The starting design was a 116-residue nanobody (VHH) that sat against its target, a CENP-V/GFA domain-containing protein from Chaetothyriales, mainly through CDR2 and CDR3. The structures were models, and every binding outcome was computed from them rather than measured.

Target sequence: MPSGSCFCGNIKVEYTGDPAMTALCHCADCRKISGGLYSYNIVVPSSNFTVSDGTPKEISKTADSGKTIINGFCPECGTTLYRYGDSFGGKDGMRIIKAGILDDVGVINSNKPGVELFAPERVKWVASVDGAAQKEAM

Starting nanobody: EVQLVESGGGLVQAGGSLRLFCAASGFLLSDFFIAWLRQAPGKRREWVALINIGDKTHYADSVKDRFTISRDNAKNTVSLQMNSLKPEDTAIYFCARFSFDSPALWGQGTQVTVSS

Folding the sequences together gives this model.
């Protein structure tokens, strides 16, 4: 059962089953949320995702399309752990795990991204992932 | 405009089979994540099956090995073959289109009733 935690350790999450999708996202919002050059995402159904310790804080953003995006993060250390929103069925739909938070790097190594989203926005000195589908957006 | 329409629901005896269809108009299903979800009376909506852009499929544990999701790009449909049906499978079944940059699109649902 893969598990992860925020930087300070106060919040822990777990997921079960095989990911529905593994992706890098190069959009500007993902860079801002992660503080890195892209986000690394594992997408699972909400029923397969659990906050097993601690209480994350959630912050919402309404996109220009009117869709609502919610990010769950640790209020003590700021680490973003997961995302959900209207486009993936809301609370009962999917969870998008910011999977760099997973504690076992072996899980990360075995979950190579199958797709890169917003690929034209990839930082120019970052190499693409071999074999991953390259999408201009979603 | 853009629509998803479910069909194939009905009444079936326990142990029986049904095949649900989800037809899209106004867009190509092959460009999106397509999911089946279900909602029983008084219960939360739960995920059942998903097919991604690359035709990779995923299933809830409760339906694994009994249900099969598939896509027919020529007909622009997604189907859900449901075998070995149980009374617990009784629900309204919804087809949904998911993406990262637009709101989810839902069909109106089709009723499946499994009698013992």
């Amino acid at each position: 059962m893969p598990s992860g935690s925020c930087f300070c350790g106060n919040i822990k999450v777990e997921y079960t089953g095989d990911p529905a999708m593994t992706a890098l996202c190069h959009c500007a919002d993902c860079r801002k949320i992660s503080g890195g050059l892209y986000s690394y995402n594992i997408v699972v159904p909400s029923s397969n995702f659990t906050v097993s310790d601690g209480t994350p804080k959630e912050i919402s953003k309404t996109a220009d399309s009117g869709k609502t995006i919610i990010n769950g993060f640790c209020p003590e250390c700021g680490t973003t752990l997961y995302r959900y929103g209207d486009s993936f069925g809301g609370k009962d739909g999917m969870r998008i795990i910011k999977a760099g938070i997973l504690d076992d790097v072996g899980v990360i190594n075995s979950n190579k991204p199958g797709v890169e989203l917003f690929a034209p926005e990839r930082v120019k000195w970052v190499a693409s992932v071999d074999g991953a589908a390259q999408k201009e957006a979603m | 405009e853009v629509q998803l329409v479910e069909s194939g629901g009905g009444l079936v005896q326990a142990g029986g089979s049904l095949r649900l269809f989800c037809a899209a108009s106004g867009f190509l299903l092959s460009d999106f994540f397509i999911a089946w979800l279900r909602q029983a009376p008084g219960k939360r909506r739960e995920w059942v099956a998903l097919i991604n852009i690359g035709d990779k499929t995923h299933y809830a544990d409760s339906v694994k090995d009994r249900f099969t999701i598939s896509r027919d790009n020529a007909k622009n449909t997604v189907s859900l073959q449901m075998n070995s049906l149980k009374p617990e499978d009784t629900a309204i079944y919804f087809c949904a289109r998911f993406s990262f940059d637009s709101p989810a699109l839902w069909g109106q649902g089709t009723q499946v009733t499994v009698s013992s």

Numbering runs sequentially along each chain, not by an antibody scheme. In CDR3, F98 lay against the target's F88, G89 and M94, and F100 nestled among its M21, F88, I96, L117 and M138. The binder's S99 and A104 made backbone hydrogen bonds to target S87 and D86, respectively. CDR2's L50 and H58 flanked target A20, CDR1's F33 touched target M21 and F88, and framework W47 rested on target P45. Each trial edited the incumbent, the best design so far, and was compared with it.

Following N52->F in CDR2, the first trial's binder was predicted to bind more weakly. The asparagine had only grazed target A20, yet with phenylalanine the complex could not be modeled with confidence. A large ring may not have fitted there, though no reliable structure was available to show it.

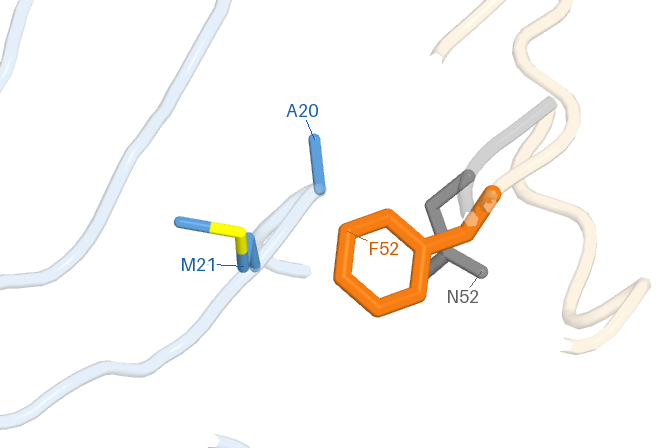
N52->F near target A20 and M21, with the old side chain gray, the new one orange and target residues blue. Throughout, dashed lines are the polar contacts of just the one model drawn; the text counts only contacts that most of the models share.

With F33->Y in CDR1 and A104->S in CDR3, predicted binding went down. F33 had leaned on target M21 and F88, and A104 on target S87; the variant had no dependable placement. Both edits added a hydroxyl, which can be costly to bury, but either could have been responsible.

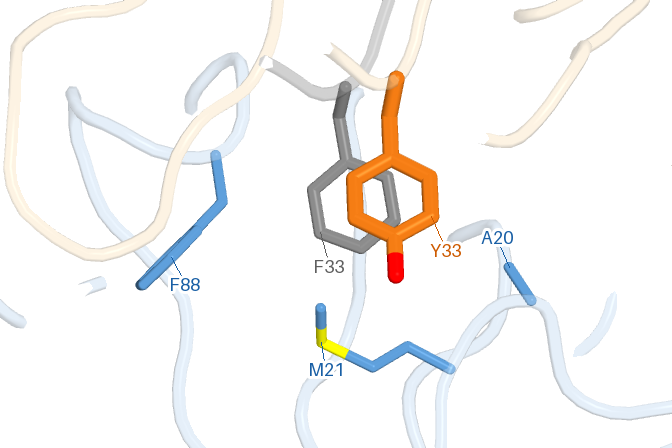
F33->Y with target A20, M21 and F88.

The computed verdict on S99->N in CDR3 was that it destabilized binding. The serine had been hydrogen-bonded through its backbone to target S87, and the variant's position on the target was uncertain. Asparagine keeps the same backbone atoms, so perhaps its longer side chain disturbed the loop.

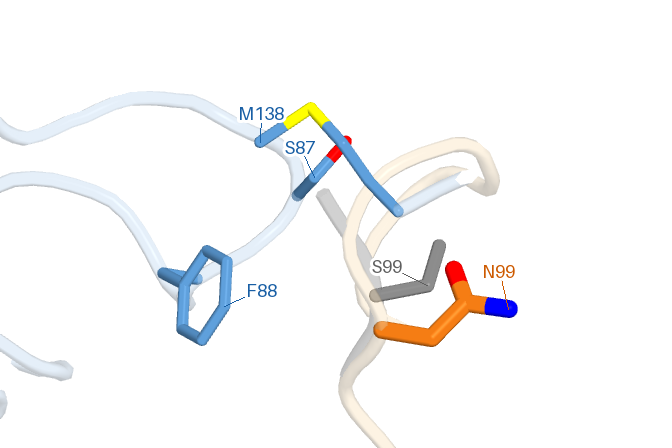
S99->N with target S87, F88 and M138.

After G54->L in CDR2, the nanobody was predicted to bind far more strongly. Glycine had made no lasting contact, whereas leucine reached target G114, and the binder's neighboring I53 settled against target M21 and M138. A target glycine leaves backbone exposed for a nonpolar side chain to cover, and doing so seemed to seat the whole loop. This became the incumbent.

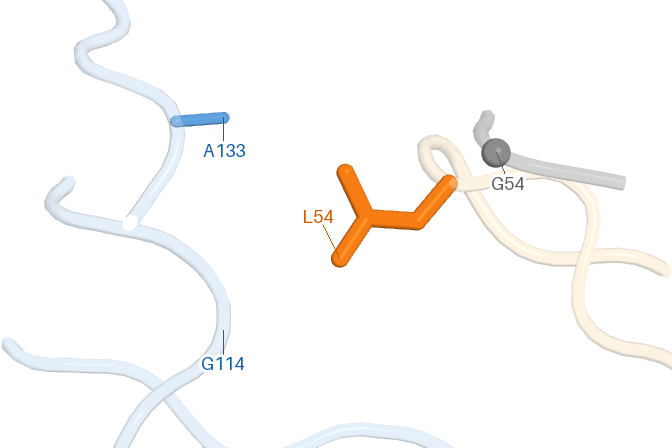
G54->L with target G114 and A133.

Predicted binding went up with F100->W and S102->R, both in CDR3. Tryptophan kept the phenylalanine's hydrophobic partners, reached target V43 as well, and made backbone-mediated hydrogen bonds with target K67 and M138. Arginine, like the serine before it, only skimmed the surface around target K67 and S87. Fuller occupation of the pocket was the likelier explanation, but the edits were never separated. Both were carried forward.

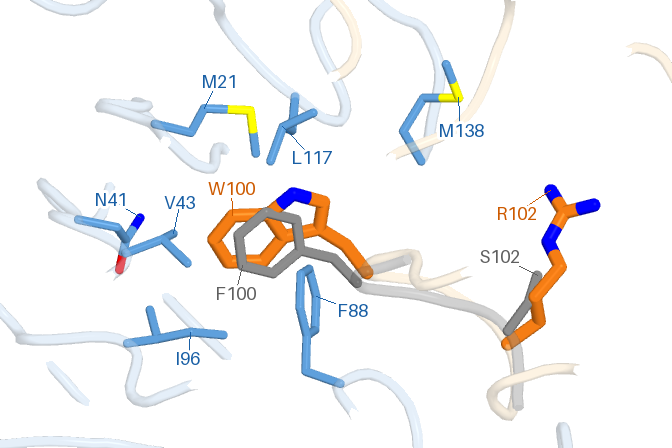
F100->W and S102->R with target M21, V43, F88, I96, L117 and M138.

N52->G was judged strongly destabilizing for the modeled complex. In this incumbent the asparagine hydrogen-bonded to the backbone of target A20, and glycine offered nothing in its place. The binder's I53 also left target M21 and V115, and new contacts between H58 and target D18 did not compensate. Together with the phenylalanine result, this suggested a site suited to a compact polar side chain that steadies CDR2.

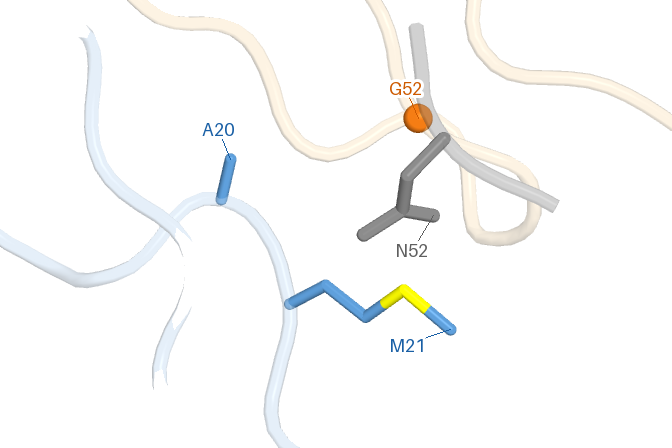
N52->G with target A20 and M21.

Following L50->Y and I53->Y in CDR2, binding was predicted to be much weaker. Y50 kept target A20 and M94 and added P45, while Y53 kept target M21, V115 and M138 but lost K135. The binder's L54 came away from target G114. The larger rings may have shifted the loop, although the cost could not be assigned to either.

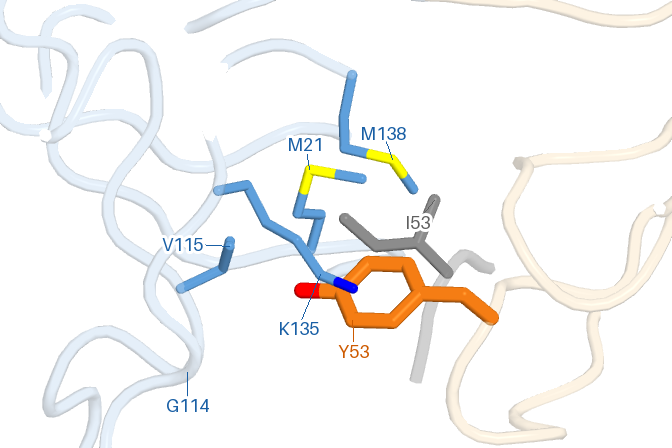
I53->Y with target M21, G114, V115, K135 and M138.

With S30->D in CDR1 and D55->G in CDR2, computed binding rose. Neither position touched the target consistently before or after, so the contacts did not explain the gain. Glycine might have eased the CDR2 turn, but that was conjecture. Both edits joined the incumbent.

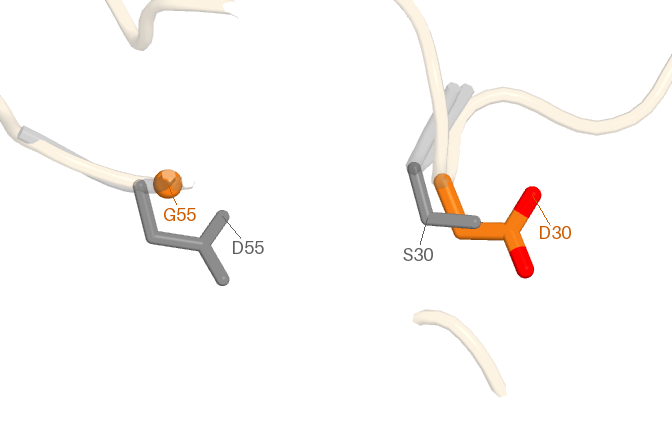
S30->D and D55->G, with no target residue close enough to draw.

The prediction for N52->Q with L54->F, both in CDR2, was a large loss of binding. Glutamine, one methylene longer than asparagine, lost the hydrogen bond to target A20 and merely brushed A20 and M21. Phenylalanine met target A133 instead of G114, and the binder's F33 left target M94. The glycine variant had already pointed to the importance of N52, but here either edit could have hurt.

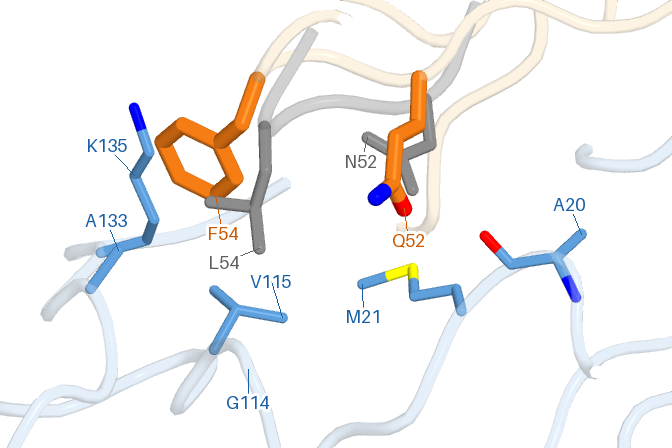
L54->F and N52->Q with target A20, M21, G114, V115, A133 and K135.

After F33->L alone, the nanobody was expected to bind more weakly. The CDR1 phenylalanine had spanned target A20, F88 and M94, and leucine held none of them steadily. The binder's D101 gained a backbone hydrogen bond to target M138 without making up the difference. This patch apparently needed the ring's reach as well as its nonpolar character.

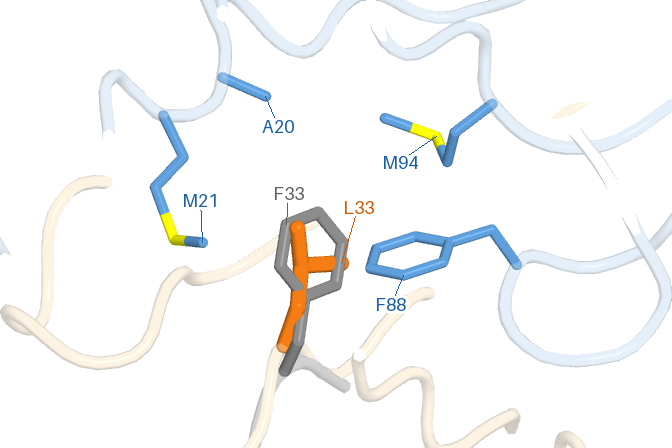
F33->L with target A20, M21, F88 and M94.

Predicted binding stayed put with L28->I in CDR1. Neither isomer made a persistent contact with the target, consistent with a conservative swap outside the interface. The incumbent kept its leucine.

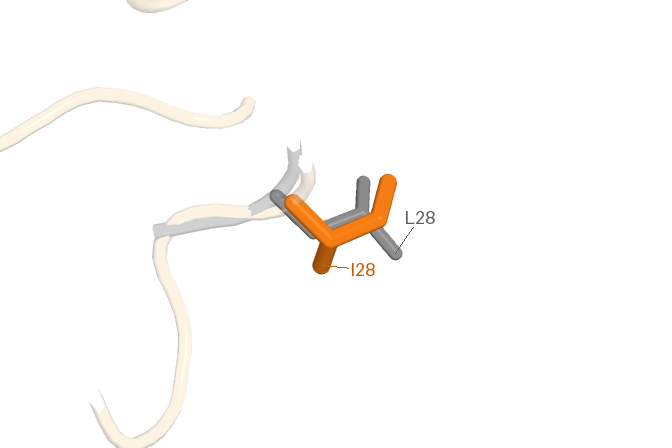
L28->I, with no target residue near enough to be shown.

The verdict on D31->G with F32->W, also in CDR1, was roughly neutral for modeled binding. Both original residues had lain against target M138; glycine nearly gave up that contact, while tryptophan kept it. Either this edge was tolerant or the two effects canceled. Neither edit was retained.

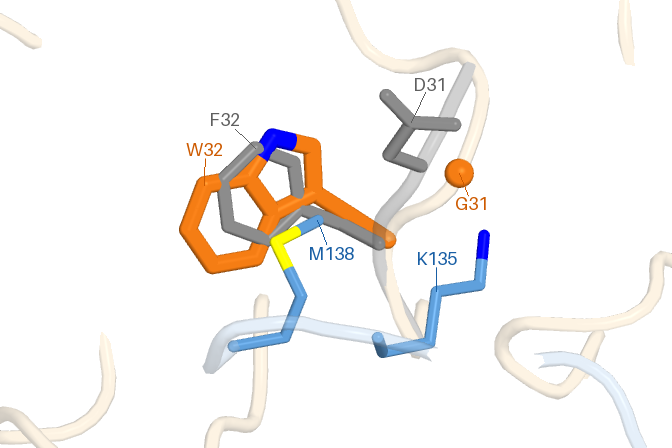
D31->G and F32->W with target K135 and M138.

Following H58->L in CDR2, the binder was predicted to hold the target more strongly. Histidine had touched target A20 and hydrogen-bonded to the backbone of P19. Leucine gave up that bond but lay across target D18, A20 and P45, while the binder's K56 took over bonding to the P19 backbone. Nonpolar contact thus seemed to have improved without leaving the polar partner unsatisfied. The edit entered the incumbent.

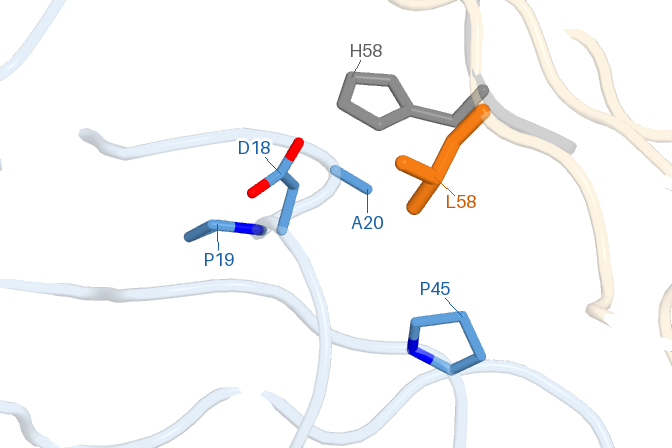
H58->L with target D18, P19, A20 and P45.

With L54->I in CDR2 and A104->E in CDR3, predicted binding fell sharply. Isoleucine kept target G114 and added V115. Glutamate hydrogen-bonded to the backbone of target G89, but the alanine's backbone bond to target D86 disappeared, as did framework W106's contact with G89. A carboxylate pressed against the acidic D86 was a plausible cause, though the isoleucine could not be cleared.

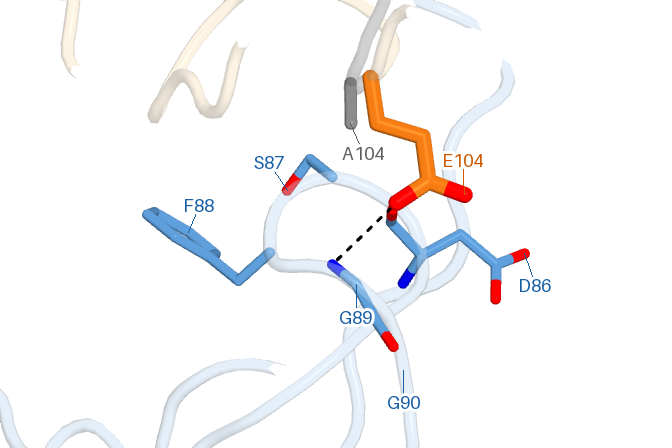
A104->E with target D86, S87, F88, G89 and G90.

L58->Y in CDR2 with F98->L in CDR3 came out as strongly destabilizing in the calculation. Tyrosine lost target P45 and bonded to the backbone of target P19, which the binder's K56 released, an arrangement resembling the earlier histidine's. Leucine at 98 kept target F88 and M94 but no longer reached G89. Each edit gave up a contact, and their shares of the loss were unresolved.

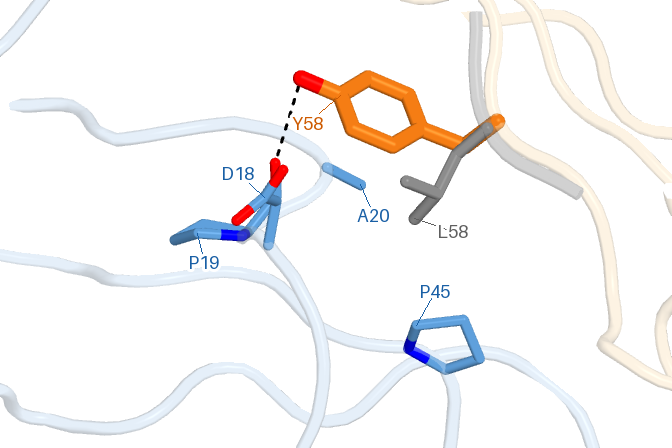
L58->Y with target D18, P19, A20 and P45.

After F98->H on its own, predicted binding was far weaker. Of the phenylalanine's partners, histidine kept only target F88, losing G89 and M94. In the framework, W106 also left target G89 and R45 left target D92. A smaller, polar ring probably covered this nonpolar surface poorly, in keeping with the lost reach of leucine at the same position.

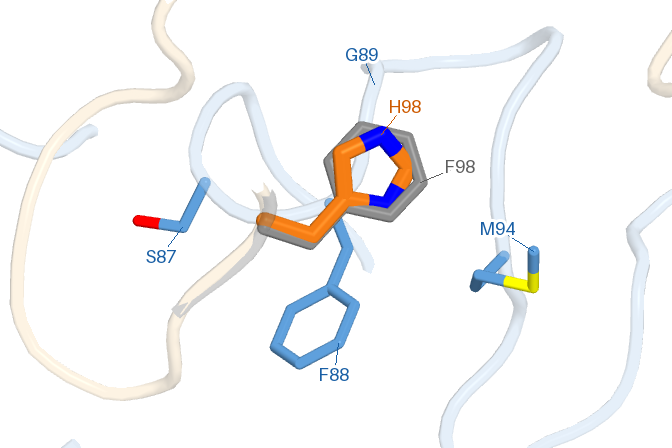
F98->H with target S87, F88, G89 and M94.

With S99->T in CDR3, computed binding stayed about the same. Threonine preserved the backbone hydrogen bonding to target S87 and added a contact with target M138. The site evidently tolerated an extra methyl group better than asparagine's amide, but the incumbent kept its serine.

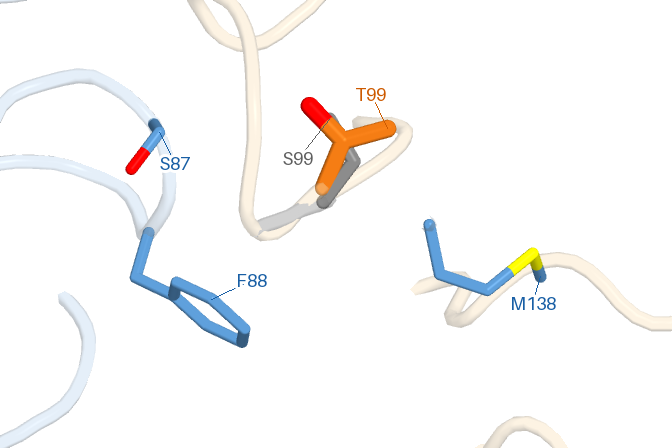
S99->T with target S87, F88 and M138.

The best design overall was therefore the incumbent from the H58->L trial, which also carried S30->D, G54->L, D55->G, F100->W and S102->R. It was predicted to bind far better than the start, with a confidently modeled interface.

Final nanobody: EVQLVESGGGLVQAGGSLRLFCAASGFLLDDFFIAWLRQAPGKRREWVALINILGKTLYADSVKDRFTISRDNAKNTVSLQMNSLKPEDTAIYFCARFSWDRPALWGQGTQVTVSS

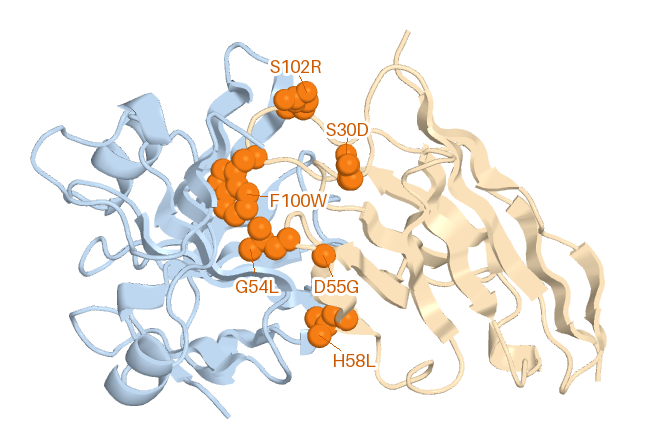
The final complex, with the target pale blue, the binder pale orange and side chains that differ from the start as orange spheres.

For this target, the predictions favored a nonpolar core with carefully placed hydrogen bonds to the backbone. They favored phenylalanines at binder positions 33 and 98, around target F88, and a large aromatic at 100, where tryptophan, introduced alongside R102, filled the pocket lined by target M21, V43, I96 and L117. In CDR2 they favored leucine at 54 over target G114 and leucine at 58 over target A20 and P45, with L50 and I53 left aliphatic. The preferred polar anchors were N52 on the backbone of target A20, and serine or threonine at 99 beside target S87, with A104 preserving the backbone bond to target D86.

The predictions argued against shrinking the rings at binder positions 33 and 98, removing or enlarging the side chain at 52, and placing asparagine at 99. Less certainly, because these edits came in pairs, they disfavored tyrosine at 33, 50, 53 or 58, phenylalanine or isoleucine at 54, and serine or glutamate at 104. Extra contacts did not reliably improve predicted binding, particularly when they came at the expense of existing ones.